# Recognizing a helical face of RaiA with a nanobody

A charged helix poses a problem for any binder: its side chains are well solvated, and covering them costs interactions with water that the complex must repay. The site on RaiA, a ribosome-associated translation inhibitor from Vibrio, is such a surface, with acidic and basic residues interspersed among small and nonpolar ones.

Target sequence: MIKINSNSLEVTDAIRAHADKVIGKISEHFHMDSANISYSAEGSQFKAVIEFRSGKLQATGTATDHDLYKALTDSANKVERQLKDQKEKSL

Starting nanobody: DVQLVESGGGLVQPGGSLRLSCAASGRTDGLTAMGWFRQAPGKEREFIGAIGLLTGSTYYAVSEKGRFTISRDNSKNTLYLQMNSLRPEDTAVYYCAAMRFSDKPTSLSSYPYWGQGTLVTVSS

Predicted starting complex, target first:
Amino acid sequence: MIKINSNSLEVTDAIRAHADKVIGKISEHFHMDSANISYSAEGSQFKAVIEFRSGKLQATGTATDHDLYKALTDSANKVERQLKDQKEKSL
Amino acid sequence: DVQLVESGGGLVQPGGSLRLSCAASGRTDGLTAMGWFRQAPGKEREFIGAIGLLTGSTYYAVSEKGRFTISRDNSKNTLYLQMNSLRPEDTAVYYCAAMRFSDKPTSLSSYPYWGQGTLVTVSS
Repeated sequence: MIKINSNSLEVTDAIRAHADKVIGKISEHFHMDSANISYSAEGSQFKAVIEFRSGKLQATGTATDHDLYKALTDSANKVERQLKDQKEKSL
Repeated sequence: DVQLVESGGGLVQPGGSLRLSCAASGRTDGLTAMGWFRQAPGKEREFIGAIGLLTGSTYYAVSEKGRFTISRDNSKNTLYLQMNSLRPEDTAVYYCAAMRFSDKPTSLSSYPYWGQGTLVTVSS
């Protein structure tokens, strides 16, 4: 289940499609139990926060960029890196 | 990788309804969207609608005028297309498609995975 929210910006079809893309990449290697995506405007930039849970593994990625789609992508990349690190420590 | 198999096509009278199914199998983790396209004789393949597999968001071609509905079952391995108020112009081969690594679910070129299609004929 993905939840997408923003208290200051509209959640558009383009953002929903982008969420499917970036979470989909993570879910190739880590089954998605849940994901929470939030974003907001912060001055001249956008902040994105993604929380992802896969069984006992969970990660939170935060990124800021003048391009909202890049902030979302960077947040997702940080989530995936954290999950990979957690998995490697358990081997 | 991903295999898609459509079913549910056939002959139906004008004004009738038909529900198409698409079973997905193989490496389905990481798929981002599934969609329905159709190709009438002598025409190019056209987009009907799609669903985001993680968000559940639906996208429909403007021309569908609310006659078609896309849905999926709770297992997330089967996509449906409910077609109502069918017309002879809806006669076509209907294709299920799937994609990963794209955020353009309405674009034909974004879909690398396709079924073999199922024929729908709307005629008296």

Numbering is sequential along each chain and follows no antibody scheme. At the start, binder R27 in CDR1 and R100 in CDR3 form salt bridges with target E28. In CDR2, L54 and T55 hydrogen-bond to target D20, while D103 in CDR3 hydrogen-bonds to target H18.

Each step makes one substitution in the baseline, the best design so far. All structures and binding effects here are computed and would need testing by experiment.

## Step 1: G30S

Binder G30, in CDR1, grazes target G24, S27 and E28. G30S is predicted to leave the binder's hold much looser than that of the starting design, which remains the baseline. The variant has no reliably modelled pose. Glycine may be needed for a close approach to the helix, or for a backbone conformation that other residues resist.

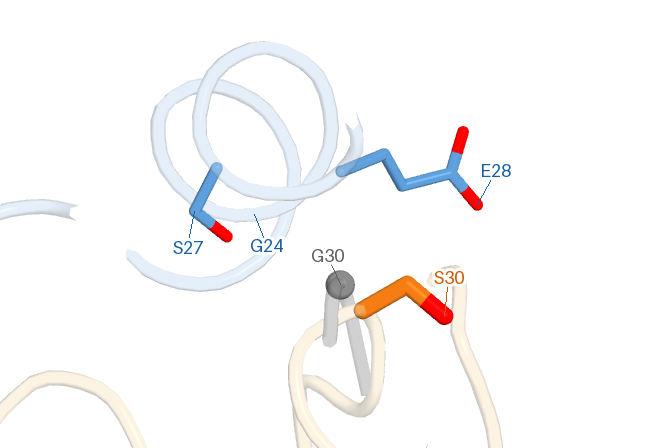
G30S laid onto the earlier design's pose near target G24, S27 and E28, with the old residue gray, the new side chain orange and target residues blue. Here and below, any dashes link polar atoms that lie close in one sampled model; the discussion ignores those that don't recur across predictions.

## Step 2: D29S

Binder D29, also in CDR1, brushes target S27 and E28. Relative to the baseline, D29S is predicted to favor complex formation, and it is carried forward. S29 only skims target E28, while binder L54 gains packing against target G24. Removing a negative charge beside a glutamate plausibly relieves repulsion.

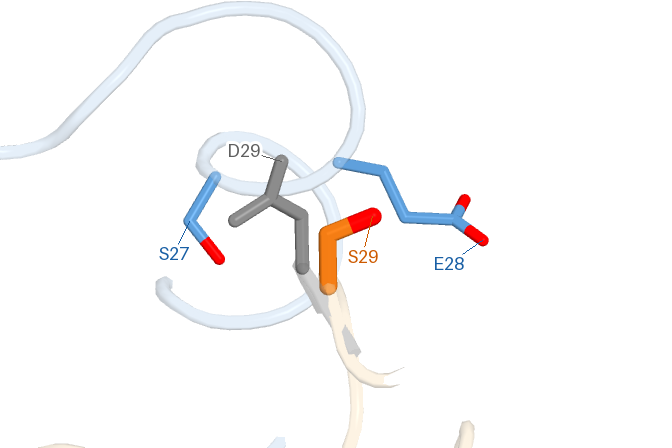
D29S beside target S27 and E28.

## Step 3: T55S

In CDR2, T55 packs against target D20 and hydrogen-bonds to it through both backbone and side chain. The modelled grip of the T55S variant loosens. Serine keeps the hydrogen bonds but loses the packing, and binder L54 slips off target D20 and G24, although it gains a backbone hydrogen bond with target I2. The threonine methyl probably helps seat this loop.

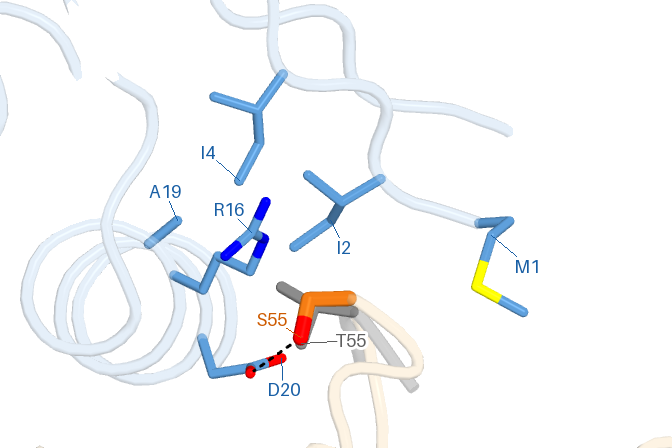
T55S with target I2, R16, A19 and D20.

## Step 4: T32Q

Binder T32, in CDR1, rests against target D20. For this binder, T32Q is expected to hinder binding severely. Glutamine reaches target K21 and hydrogen-bonds to its backbone, but binder L54 loses packing against target G24 and M32, as does binder D103 against target H18. The longer side chain may make its new bond by displacing the other loops.

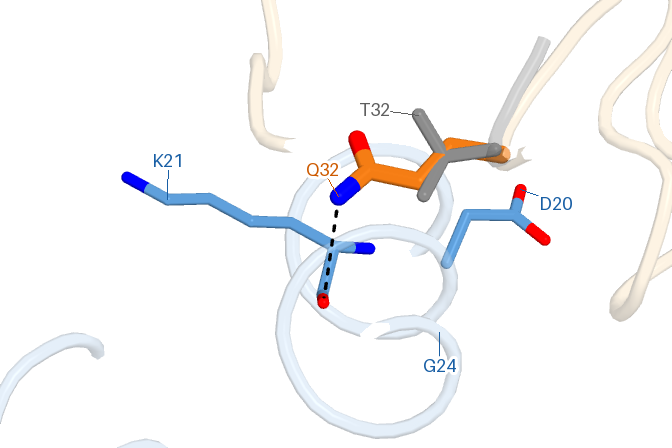
T32Q with target D20, K21 and G24.

## Step 5: R100H

In the current baseline, R100 of CDR3 makes only glancing contact with target E28. R100H leaves the computed hold far looser. No dependable pose emerges, but histidine is shorter and mostly neutral, so it probably forfeits an attraction to the glutamate that can act even without close contact.

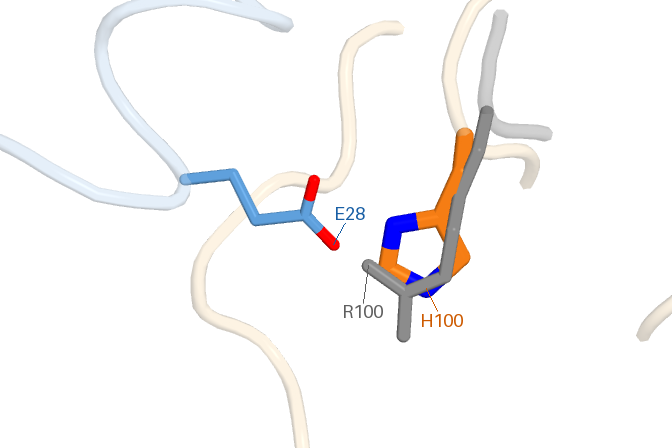
R100H near target E28.

## Step 6: L53F

Binder L53, in CDR2, lies at the fringe of target D20. Against the baseline, L53F is predicted to disfavor complex formation strongly. Phenylalanine makes the same marginal contact, while binder R27 loses its salt bridge to target E28 and binder L54 its packing against target D20 and G24. The ring may disturb how the loops fit together.

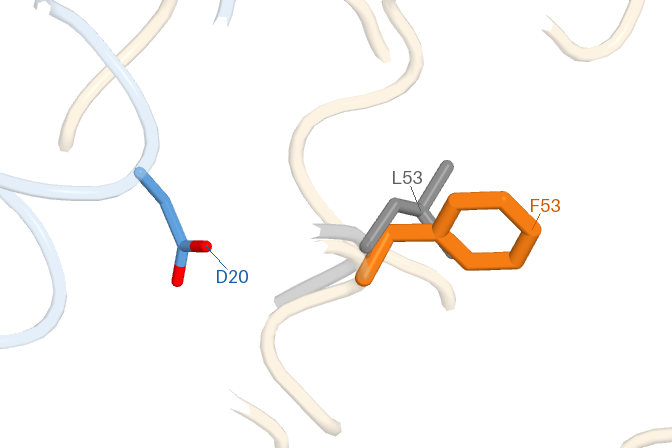
L53F near target D20.

## Step 7: T32Y

Tyrosine replaces binder T32, which sits against target D20. The predicted grip of the T32Y variant loosens sharply. The complex cannot be modelled with confidence. As with glutamine, the likely difficulty is too much side chain so near the helix.

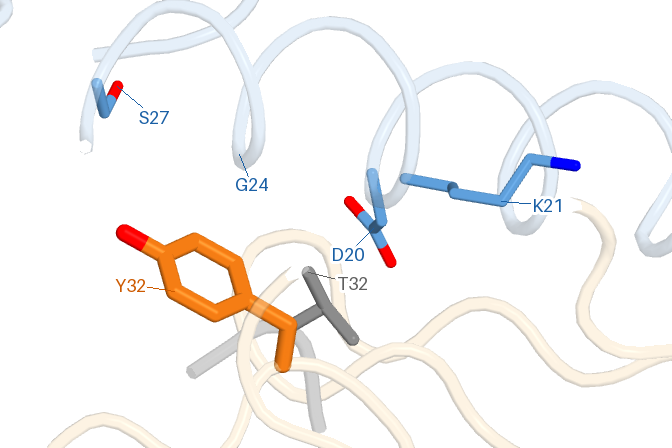
T32Y with target D20, K21, G24 and S27.

## Step 8: G30S

G30S now enters the design carrying S29, where binder G30 still lightly touches target G24, S27 and E28. For this binder, the substitution is computed to hinder binding. S30 finds no lasting contact, and binder L54 loses packing against target D20, G24 and M32. Even a small side chain here seems to shift the seating of CDR2.

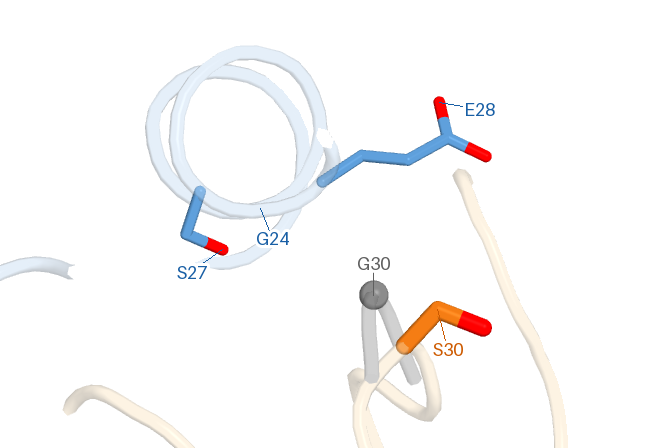
G30S with target G24, S27 and E28.

## Step 9: T32W

Tryptophan takes the place of binder T32, next to target D20. T32W leaves the predicted hold much looser than the baseline's. No trustworthy pose is found, and the outcome fits the crowding inferred for glutamine and tyrosine.

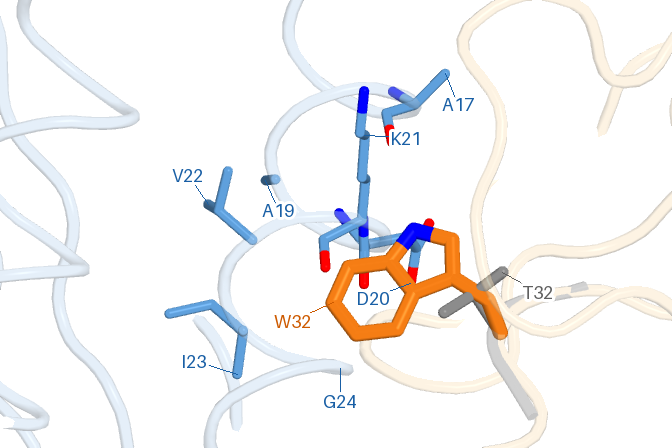
T32W laid onto the earlier design's pose, with target residues including A17, D20, K21 and G24.

## Step 10: Y59N

Binder Y59, in CDR2, packs against target D13 and hydrogen-bonds to the backbone of target A17. Relative to the baseline, Y59N is expected to disfavor complex formation heavily. The variant's placement is uncertain. Asparagine can form hydrogen bonds, but it presumably lacks the reach and broad surface needed to engage this end of the helix.

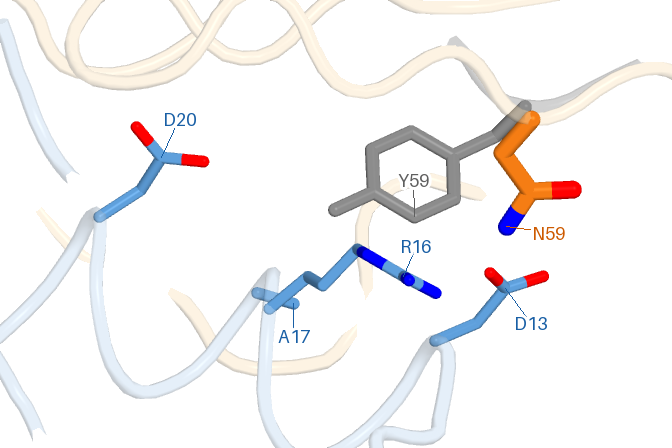
Y59N laid onto the earlier design's pose, with target D13, R16, A17 and D20.

## Step 11: D103Y

In CDR3, D103 nestles among target A17, H18 and K21, hydrogen-bonding to the histidine. The computed grip of the D103Y variant loosens greatly, and no clear pose results. A bulky neutral ring probably fits poorly where a compact carboxylate can accept a hydrogen bond and complement the nearby lysine.

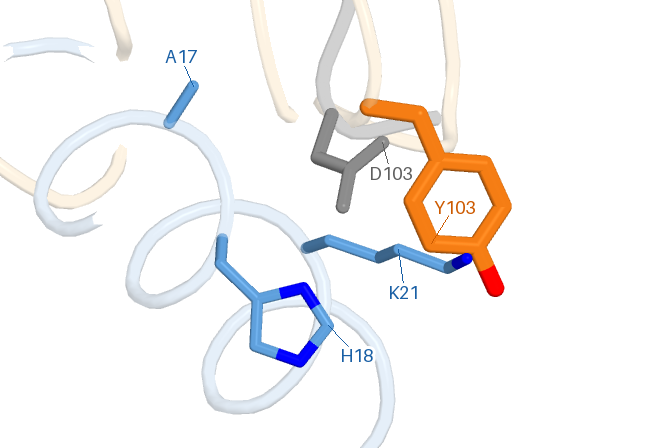
D103Y laid onto the earlier design's pose, with target A17, H18 and K21.

## Step 12: T55M

Methionine replaces binder T55, which both packs against target D20 and hydrogen-bonds to it. T55M is predicted to hinder binding severely. Without a reliable pose the new contacts are unknown, but methionine has neither the hydroxyl nor the compact branch of threonine. Together with the milder loss for serine, this suggests that both features matter.

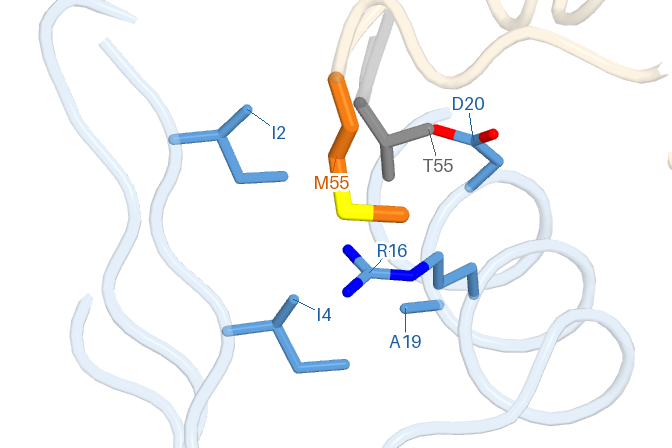
T55M with target I2, I4, R16, A19 and D20.

## Step 13: G30N

Asparagine replaces binder G30, which skims target G24, S27 and E28. G30N leaves the modelled hold far looser than the baseline's. The variant settles into no convincing pose. As with serine, the likely cause is lack of room or the loss of glycine's backbone freedom.

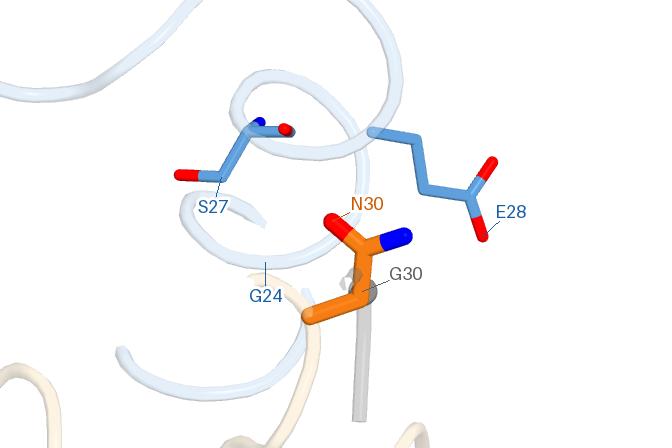
G30N with target G24, S27 and E28.

## Step 14: F101L

Binder F101, in CDR3, lies against target E28. In the prediction, F101L seems to leave complex formation about unaffected, and the baseline keeps phenylalanine. Leucine packs against target K25 instead, while the binder's R27 salt bridge and the contact of its L54 with target G24 lapse. The contacts do not explain why these losses cost so little, but an aromatic ring appears dispensable here.

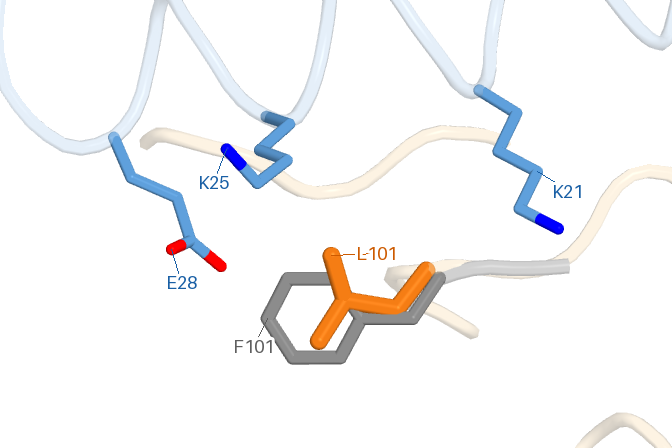
F101L with target K21, K25 and E28.

## Step 15: R100N

Asparagine replaces binder R100, which just reaches target E28. The predicted grip of the R100N variant loosens markedly. N100 has no persistent partner on the target. Binder F101 gains packing against target G24 and K25, but binder R27 loses its salt bridge and binder L54 leaves target G24 and M32. As with histidine, arginine's charge or length is probably what is missed.

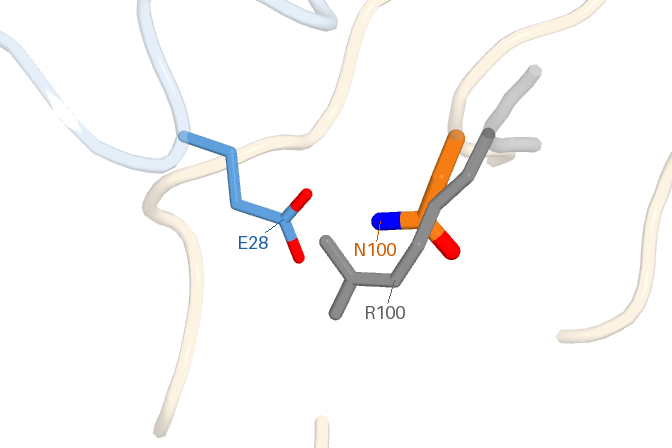
R100N near target E28.

## Step 16: D103A

Alanine truncates binder D103, the hydrogen-bond partner of target H18 and a neighbor of target A17 and K21. For this binder, D103A is computed to hinder binding greatly. No pose can be assigned with confidence. Since small and large replacements both fare badly, loss of the carboxylate is a likelier explanation than crowding alone.

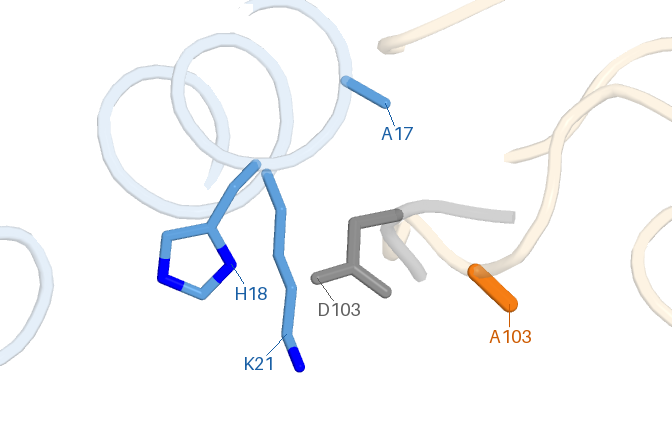
D103A with target A17, H18 and K21.

## Step 17: T32S

Serine replaces binder T32, in contact with target D20. T32S leaves the predicted hold much tighter, and D29S+T32S becomes the baseline. S32 still packs against target D20, and binder F101 adds packing against target K25. That addition also appears in poorer variants, including T55S and L53F, so it cannot by itself explain the gain. Given the losses with every larger residue tried, removing a methyl probably eases a tight fit.

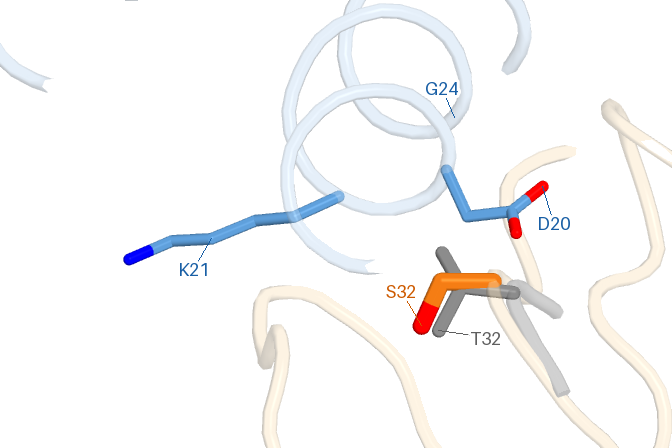
T32S with target D20, K21 and G24.

## Step 18: L54R

Binder L54, in CDR2, packs against target D20, I23, G24 and M32, and its backbone hydrogen-bonds to that aspartate. Relative to the baseline, L54R is predicted to disfavor complex formation. Arginine keeps the backbone bond and gains target I2 but gives up target G24 and M32, while binder T55 gains target R16. A charged, flexible side chain likely suits this largely nonpolar patch less well.

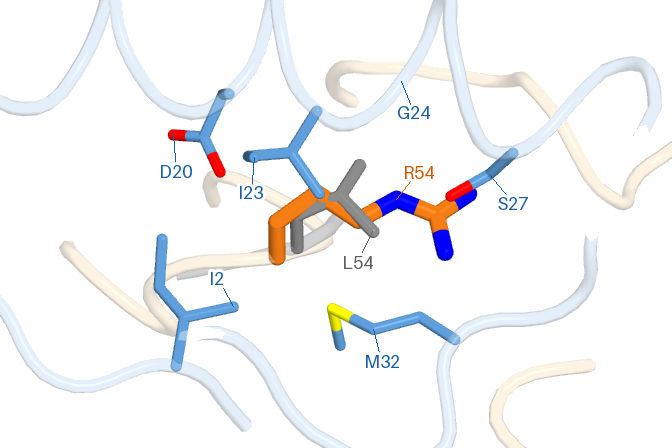
L54R with target I2, D20, I23, G24, S27 and M32.

## Step 19: L54Y

Tyrosine replaces binder L54 over target D20, I23, G24 and M32. The modelled grip of the L54Y variant tightens, and the substitution is kept. Y54 retains the backbone hydrogen bond and covers target I23, G24 and M32, trading packing against target D20 for target S27. Binder T55 again gains target R16, as it does in the poorer arginine variant. The benefit more plausibly comes from a flat ring lying where the target's glycine leaves the helix open.

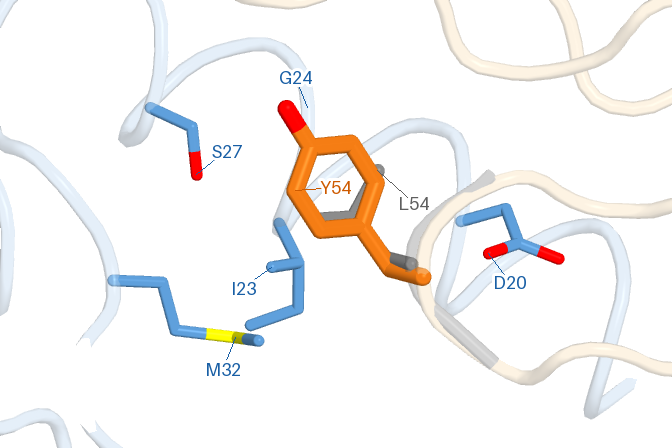
L54Y with target D20, I23, G24, S27 and M32.

## The design with D29S+T32S+L54Y

The best design overall carries D29S+T32S+L54Y. It is predicted to bind far better than the start, with a confidently modelled interface.

Final sequence: DVQLVESGGGLVQPGGSLRLSCAASGRTSGLSAMGWFRQAPGKEREFIGAIGLYTGSTYYAVSEKGRFTISRDNSKNTLYLQMNSLRPEDTAVYYCAAMRFSDKPTSLSSYPYWGQGTLVTVSS

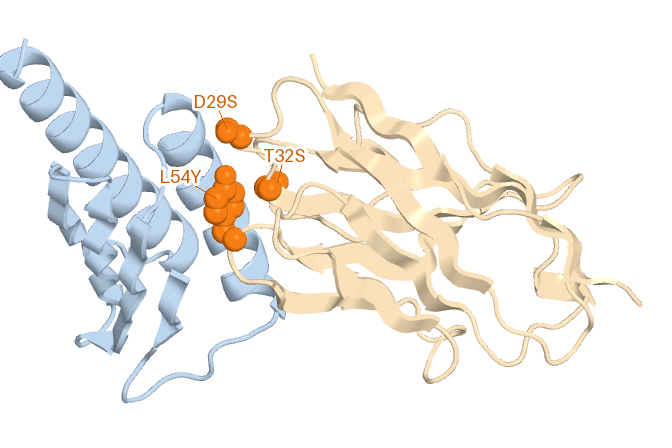
The whole final complex, with the target pale blue, the binder pale orange and the side chains changed by D29S+T32S+L54Y as orange spheres.

## What this target asks of a binder

The predictions favor a binder centered on target D20, which receives backbone hydrogen bonds from CDR2 and both a hydroxyl and packing from binder T55. Beside it, binder position 54 does best with tyrosine across target I23, G24, S27 and M32, followed by leucine and then arginine. Leucine is preferred to phenylalanine at binder position 53, and tyrosine to asparagine at 59, near target D13.

In CDR1, the predictions favor small residues facing the helix: glycine at 30, serine at 32 and neutral serine over aspartate at 29. In CDR3 they favor aspartate at 103, by target H18 and K21, and arginine at 100, which joins binder R27 in pairing with target E28. Binder position 101 accepts either phenylalanine or leucine.

The changes to avoid, by these predictions, are added bulk at binder positions 30, 32 and 53, a positive charge at 54, and the loss of T55, Y59, R100 or D103. Light contact does not make a position safe to change, since substitutions at binder G30, L53 and R100 all carry large predicted penalties.